# Mutating a minibinder against the ATP synthase epsilon chain

The target is the ATP synthase epsilon chain from Alphaproteobacteria.

Target sequence: MSDTTNLEIVTPSMVLVSEPVEMVVVPGADGQIGALPRHSKVMSTLDRGIVNIYNDSKISSRVMIDGGIVEINENSVVILAERAEKLDKVNKQILEEKLLDLKAQQNDTDPNISSLAAKNSSFLSAVLENIE

Starting binder: SYTDEEVEEYVEEAIEELEEELEELEEDPGASEEEIKQTKKILKSMKTKPPVLMKEARPLLEYFERRAEEERRRQ

Predicted complex (target, then binder):
Amino acid sequence: MSDTTNLEIVTPSMVLVSEPVEMVVVPGADGQIGALPRHSKVMSTLDRGIVNIYNDSKISSRVMIDGGIVEINENSVVILAERAEKLDKVNKQILEEKLLDLKAQQNDTDPNISSLAAKNSSFLSAVLENIE
Amino acid sequence: SYTDEEVEEYVEEAIEELEEELEELEEDPGASEEEIKQTKKILKSMKTKPPVLMKEARPLLEYFERRAEEERRRQ
């Protein structure tokens, strides 16, 4: 039995991931951070990038994030992200439909809606580039 | 919710604790050079971006508070 830590990846709308994992590697602002259990709390802002989740000594799943922070301690890794999408076992057509909706919202006359849609569209485009 | 001072204290305490851990690692003949290098990099990031880190740390603390409240209600 391998030692594990509890990983949570959370967005404003949902908890996307909540499970025990052997290790997770996150795209920290100054480079990749291996999230191992620590006595002291570690916090880092996160760049747009891929969170690699390890089980059985290999990457078992990947999640792309944007706009985030991680906290790592003895028993847990908590990632909060403004945007997150799983990269494995996803339906590309559904994501492409979401992208079309977001691109339509970029034409909204309300600048708050169009600006947010542009950010979400940019992120989802990056997601689609990484699931191939 | 958390005041700006409470968030700052949370971040400062984490920095101070990590500084102590780094000192222990640097004096530990068993500690790997990569472990020390990674710890230094994380500590530098936490210390040189305090306005960004404070902005992101507040929602993290609020999430922990909500999670704890939810746990109490389930019991």

All structures and outcomes are computed rather than measured, with each effect coming from a comparison of predicted interfaces.

## Tyr10Asn

The starting binder is the first template, the design a mutant is built from and judged against. Its Tyr10, in helix 1, rests against the target's Lys41 and Met43 and hydrogen-bonds to Glu71.

With Tyr10Asn, predicted binding is greatly reduced, and the mutant cannot be placed reliably on the target. Asparagine can form hydrogen bonds, but probably lacks the reach and broad surface of the ring. Tyr10 stays.

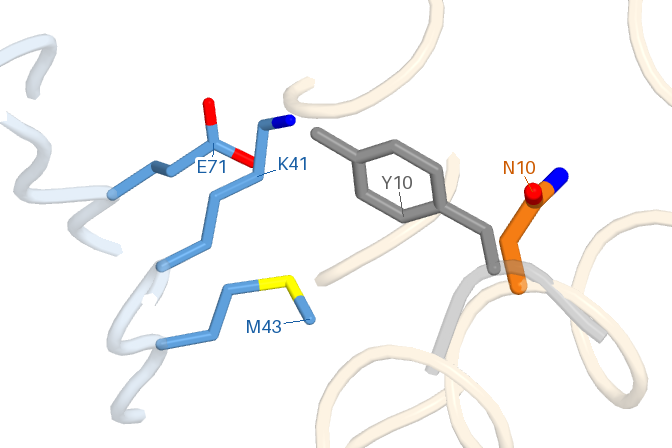
Tyr10Asn, laid onto the template's pose, with the old side chain gray, the new one orange and the target's Lys41, Met43 and Glu71 blue. Only one of the repeated predictions is pictured each time, with dashes for its possible hydrogen bonds; only those that persist from model to model count as bonds in the text.

## Glu56Arg

Glu56, in helix 3, lies against the target's Ile69.

The calculation strongly favors Glu56Arg, which becomes the template. Arginine keeps the Ile69 contact, extends to the target's Gly67 and hydrogen-bonds to the backbone of Gly68. The binder's Val52 and Leu53 also meet the target's Thr45. Glycines leave the backbone accessible, and a long hydrogen-bond donor can likely exploit this where glutamate cannot.

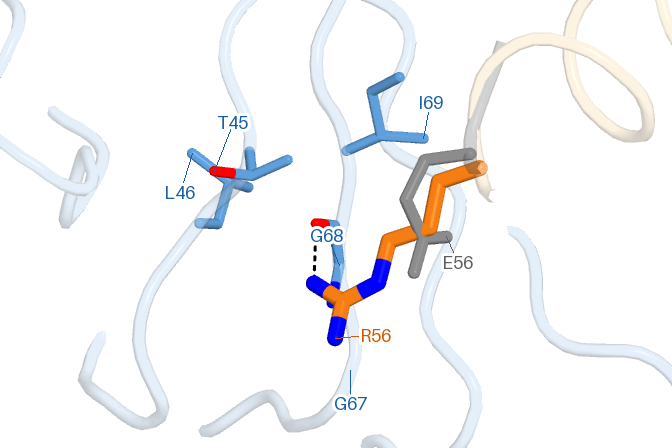
Glu56Arg beside the target's Thr45, Gly67, Gly68 and Ile69.

## Glu21Asp, Lys41Arg, Val52Leu and Arg67Tyr

Glu21, in helix 1, forms a salt bridge with the target's Arg38 and hydrogen-bonds to Ser40. The binder's Lys41, in helix 2, bonds to the backbone of the target's Asp30. In helix 3, Val52 touches the target's Thr45, and Arg67 pairs with its Glu8.

This mutant ranks worse and is set aside. Arg41 adds a bond to the target's Gln32 backbone and Leu52 still meets Thr45, but the shorter Asp21 merely touches Ser40, and Tyr67 makes no lasting contact. The lost polar interactions may outweigh the gains, though no mutation can be singled out.

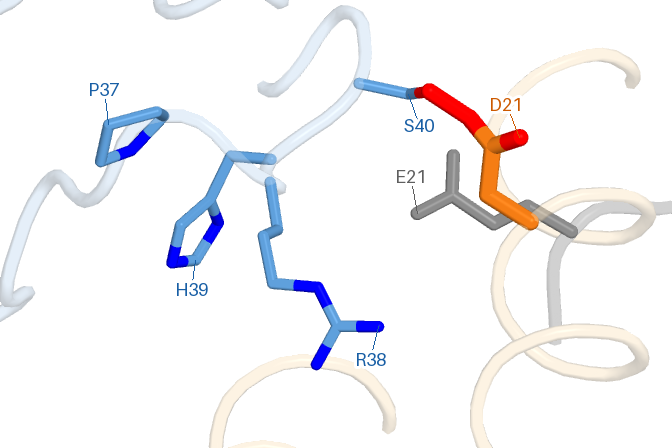
Glu21Asp with the target's Pro37, Arg38, His39 and Ser40.

## Ala14Leu, Glu17Asp and Lys40Arg

In helix 1, Ala14 only grazes the target's Lys41, and Glu17 brushes its Ser40 and Lys41. The binder's Lys40, in helix 2, has no persistent contact.

Predicted binding is improved, and all three mutations enter the template. Leu14 nestles against the target's Lys41 and Met43, while Asp17 and Arg40 have no stable partners. The binder's Ala57 also gains contact with Met43, although Glu21 loses its salt bridge. Fuller hydrophobic cover of Met43 is a plausible explanation, but leucine is not tested alone.

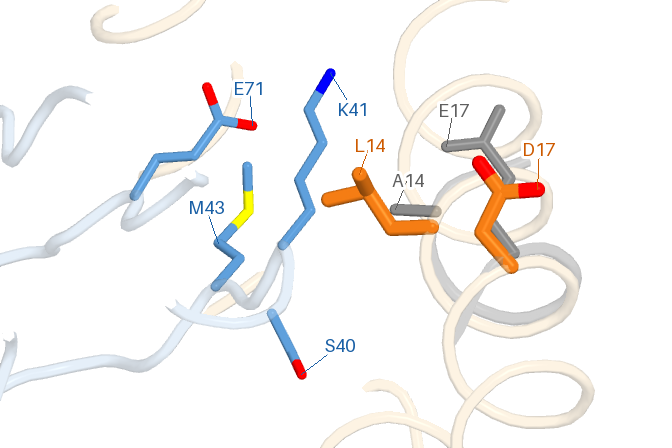
Ala14Leu and Glu17Asp near the target's Ser40, Lys41, Met43 and Glu71.

## Pro59Asn

Pro59, in helix 3, sits against the target's Leu80.

Pro59Asn is a much poorer predicted binder, so proline remains. Asparagine hardly reaches Leu80, and the binder's Leu53 loses the target's Ser44 and Ile69. Proline's nonpolar ring probably suits Leu80 better, and its restricted backbone may help position the helix.

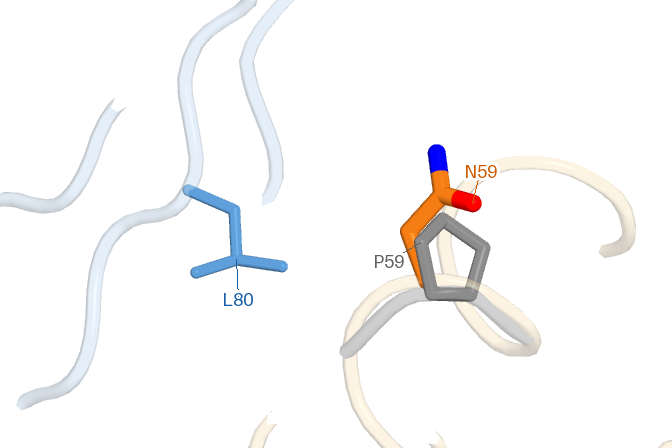
Pro59Asn next to the target's Leu80.

## Pro59Ala, Leu60Ser and Phe64Arg

These helix 3 positions cover target strands: Pro59 meets Leu80, Leu60 meets Ile69 and Leu80, and Phe64 meets Glu71 and Val78.

The combination is heavily disfavored and is dropped. No dependable binding arrangement emerges. Stripping so much nonpolar surface from a largely hydrophobic patch is the likely cause, but the individual effects are unknown.

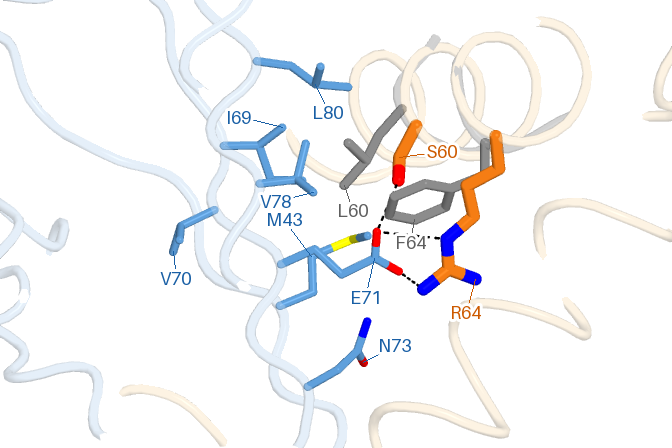
Leu60Ser and Phe64Arg facing the target's Met43, Ile69, Glu71, Val78 and Leu80.

## Arg56Leu

The template's Arg56 lies along the target's Gly67 and Ile69 and bonds to the Gly68 backbone.

Arg56Leu ranks far worse, leaving arginine in place. The model finds no convincing pose. Leucine might seem a natural partner for Ile69, but its shorter side chain cannot donate a hydrogen bond, which suggests that hydrophobicity is not enough here.

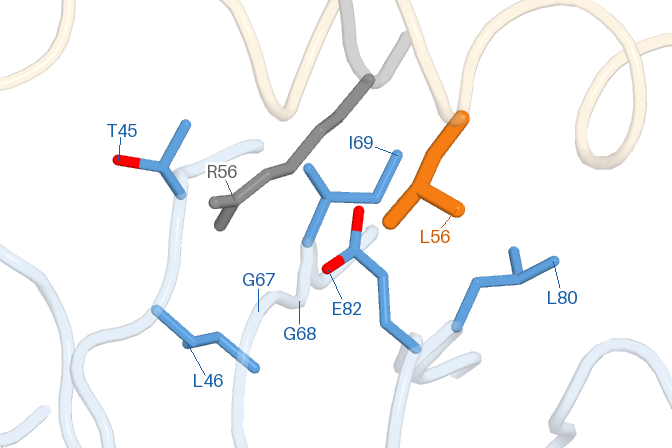
Arg56Leu near the target's Gly67, Gly68, Ile69 and Leu80.

## Ser45Tyr

Ser45, in helix 2, hydrogen-bonds to the target's Asp30.

Predicted binding falls sharply with Ser45Tyr, and serine is retained. The ring reaches the target's Thr45, Gly68 and Ile69, but the Asp30 bond disappears. The binder's Lys41 also loses Asp30, and Leu53 loses Ile69. The bulky side chain seems to make its new contacts by displacing more useful ones.

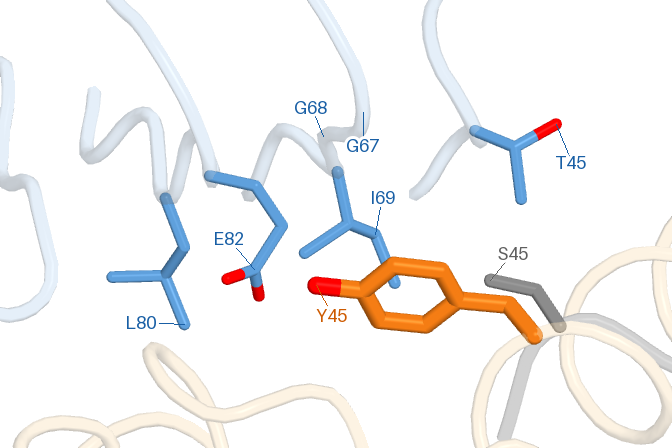
Ser45Tyr, with the old binder laid onto the new pose, by the target's Thr45, Gly67, Gly68 and Ile69.

## Arg56Ala

This mutation cuts Arg56, which contacts the target's Gly67, Gly68 and Ile69, down to a methyl group.

The calculation strongly disfavors it, and the template stands. Ala56 touches only Ile69, while the binder's Leu53 and Pro59 lose the target's Ile69 and Leu80, respectively. Glutamate, leucine and alanine all trail arginine here, pointing to the value of its reach and backbone hydrogen bond.

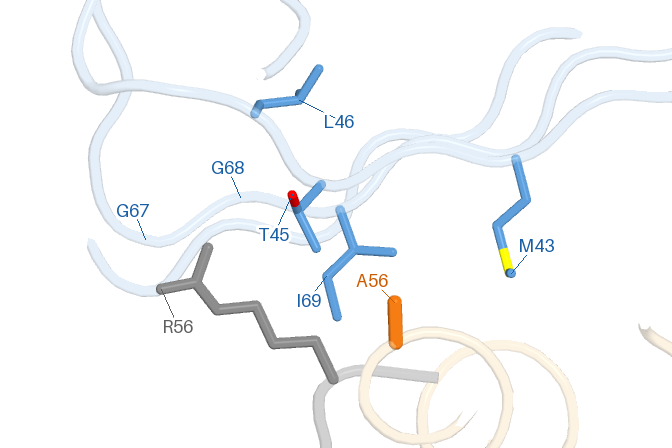
Arg56Ala with the target's Thr45, Gly67, Gly68 and Ile69.

## Leu14Pro, Lys41Glu, Val52Ile and Leu53Val

Leu14 touches the target's Lys41 and Met43, and the binder's Lys41 bonds to the target's Asp30 backbone. Val52 meets the target's Thr45, while Leu53 spans its Met43, Ser44, Thr45 and Ile69.

The mutant ranks much worse and is discarded. Its placement is uncertain, and several causes are possible: proline may disrupt helix 1, glutamate may repel Asp30, and valine may be too short to replace Leu53.

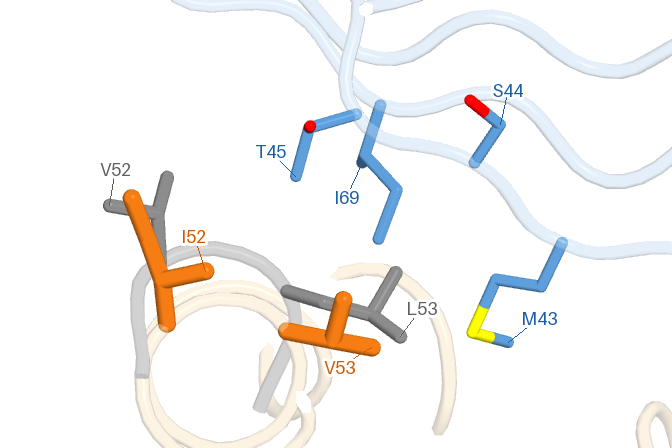
Leu53Val and Val52Ile, laid onto the template's pose, by the target's Met43, Ser44, Thr45 and Ile69.

## Leu14Arg, Lys41Pro, Ile42Leu and Tyr63Phe

Leu14 covers the target's Lys41 and Met43. In helix 2, the binder's Lys41 engages the target's Asp30, and Ile42 contacts its Ile33 and Val42. Tyr63, in helix 3, lies over the target's Glu8, Val10 and Val78 and hydrogen-bonds to Glu8.

Predicted binding is far weaker, so none of these is kept. Without a trustworthy pose, the explanation is tentative. Arg14 brings positive charge toward the target's Lys41, proline may distort helix 2, and Phe63 lacks the hydroxyl that bonds to Glu8.

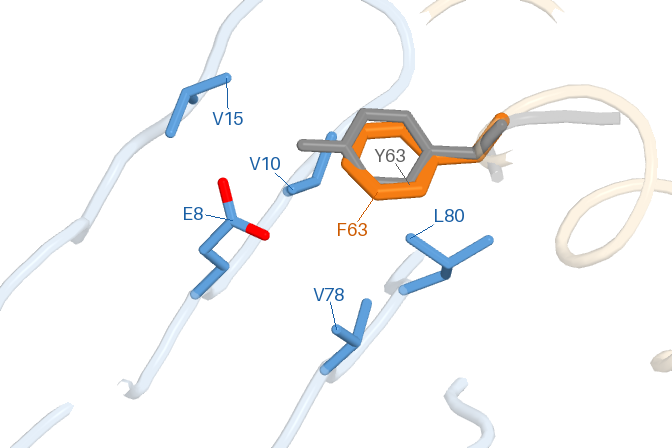
Tyr63Phe among the target's Glu8, Val10, Val15, Val78 and Leu80.

## Ala57Ser

Ala57, in helix 3, rests on the target's Met43.

Ala57Ser makes a far poorer predicted binder and is not adopted. The complex no longer has a well-defined arrangement. Serine adds only a hydroxyl, but burying it against methionine may be costly, and serine also favors helices less than alanine does.

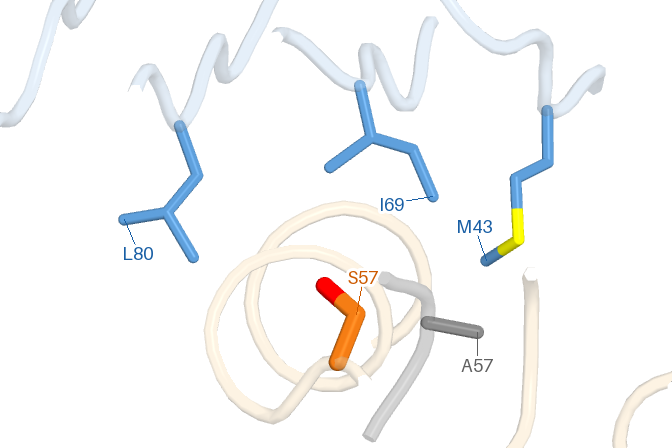
Ala57Ser, laid onto the template's pose, near the target's Met43, Ile69 and Leu80.

## Tyr10Phe, Leu18Phe and Leu53Met

Tyr10 touches the target's Met43 and bonds to Glu71. Leu18, also in helix 1, meets the target's Val42, and Leu53 covers its Met43 through Thr45 and Ile69.

The trio is strongly disfavored, and the template is unchanged. No reliable pose is found, even though all the replacements are hydrophobic. The missing tyrosine hydroxyl, crowding by Phe18 or the different shape of Met53 could each contribute.

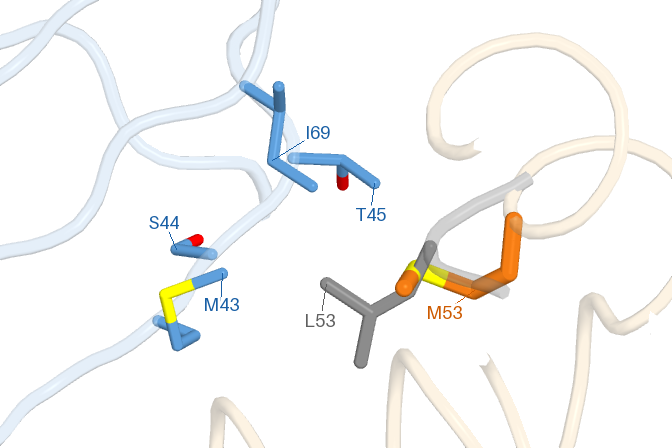
Leu53Met beside the target's Met43, Ser44, Thr45 and Ile69.

## Val11Lys, Leu53Thr and Leu60Tyr

Val11, in helix 1, only skims the target's Met43. Leu53 sits over the target's Met43 through Thr45 and Ile69, and Leu60 against its Ile69 and Leu80.

This mutant ranks far below the template and is left behind. Its position on the target is unresolved. Lysine and threonine bring polar groups toward Met43, and tyrosine may overfill the space of Leu60, but these effects cannot be separated.

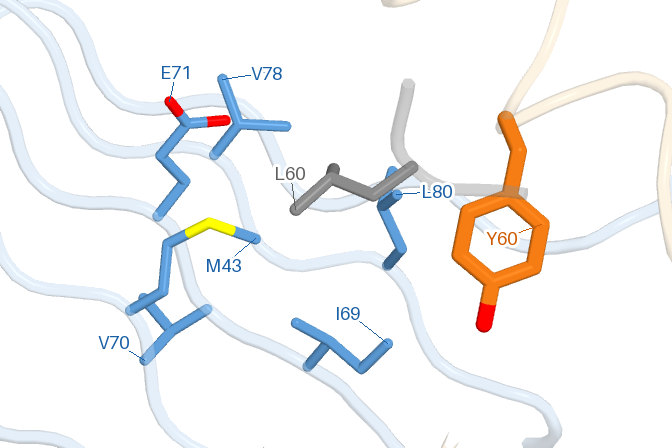
Leu60Tyr with the target's Met43, Ile69, Glu71, Val78 and Leu80.

## Gln38Phe, Lys41Arg, Phe64Lys and Arg67Lys

In helix 2, the binder's Gln38 and Lys41 bond to the target backbone at Gln32 and Asp30, respectively. In helix 3, Phe64 touches the target's Glu71 and Val78, and Arg67 pairs with its Glu8.

The result is a better predicted binder and becomes the template. Phe38 settles against the target's Ile33, while Arg41 bonds to both the Asp30 and Gln32 backbones. Lys64 forms a salt bridge with Glu71, despite the like charge of the target's Lys41 nearby. Lys67 preserves the Glu8 pairing, and the binder's Glu21 regains its bridge to Arg38.

Added hydrophobic contact and charge pairing probably help together. Lys41Arg also appears in an earlier, disfavored mutant, so its own contribution is unclear.

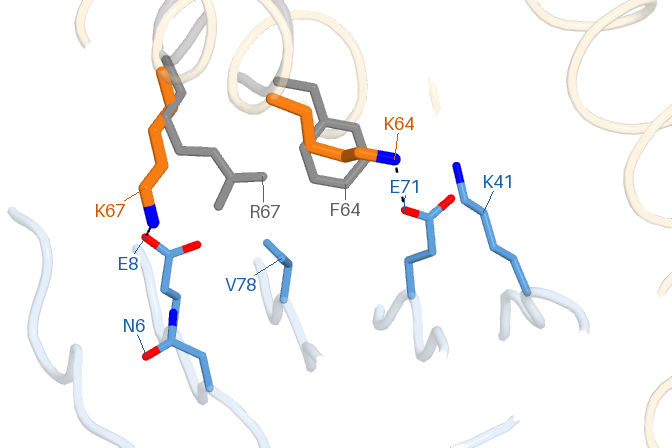
Phe64Lys and Arg67Lys near the target's Asn6, Glu8, Lys41, Glu71 and Val78.

## Pro59Asn on the updated template

Pro59 still contacts the target's Leu80, and the mutation to asparagine is now made in this new setting.

Predicted binding is much reduced, and proline stays. Asn59 makes only glancing contact with Leu80, and the binder's Leu53 loses Ile69, as before. Lys64 also loses its close fit against the target's Glu71. The repetition suggests that proline helps seat helix 3 as a whole.

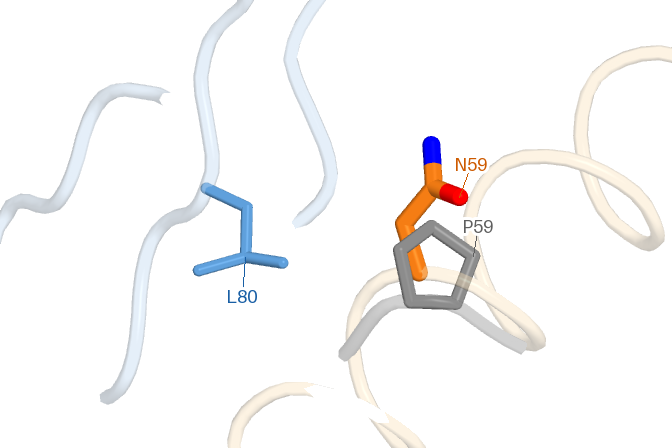
Pro59Asn beside the target's Leu80.

## The best design and what the target wants

The best design carries Ala14Leu, Glu17Asp, Gln38Phe, Lys40Arg, Lys41Arg, Glu56Arg, Phe64Lys and Arg67Lys. It ranks far better than the start, and its interface is predicted with confidence.

Final binder: SYTDEEVEEYVEELIEDLEEELEELEEDPGASEEEIKFTRRILKSMKTKPPVLMKRARPLLEYKERKAEEERRRQ

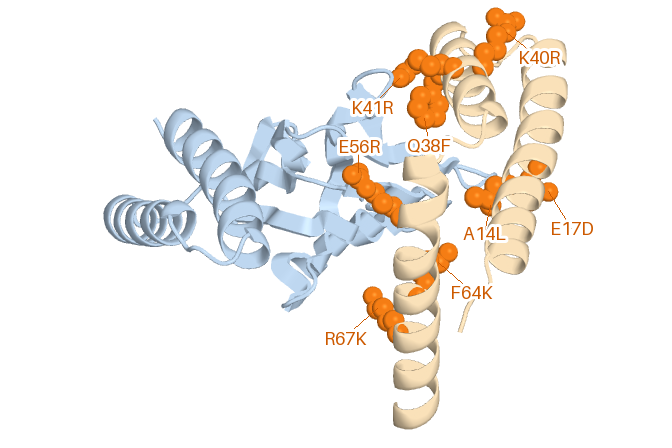
The whole final complex, with the target pale blue, the binder pale orange and side chains that differ from the start as orange spheres.

The predictions favor close nonpolar cover of the target's Met43, Ile69 and Leu80. Single mutations support the binder's Tyr10, which also bonds to Glu71, the small Ala57 against Met43, and Pro59 against Leu80. Leucines at binder positions 14, 53 and 60 complete this patch, while Leu18, Phe38 and Ile42 cover the target's Ile33 and Val42, though these are tested only in combinations.

Around that patch, the predictions favor polar side chains that reach specific partners. The clearest is the binder's Arg56, bonding to the target's Gly68 backbone, and the small Ser45 also suits the target's Asp30. With less direct evidence, the binder's Arg41 serves the Asp30 and Gln32 backbones, Glu21 meets Arg38 and Ser40, Lys64 pairs with Glu71, and Tyr63 and Lys67 engage Glu8.

The calculations argue against shortening the side chains at binder positions 10 and 56, placing polar ones at 57 or 59, and adding bulk at 45. Combinations that replace Leu53 or Leu60, or put proline at 14 or 41, are also disfavored.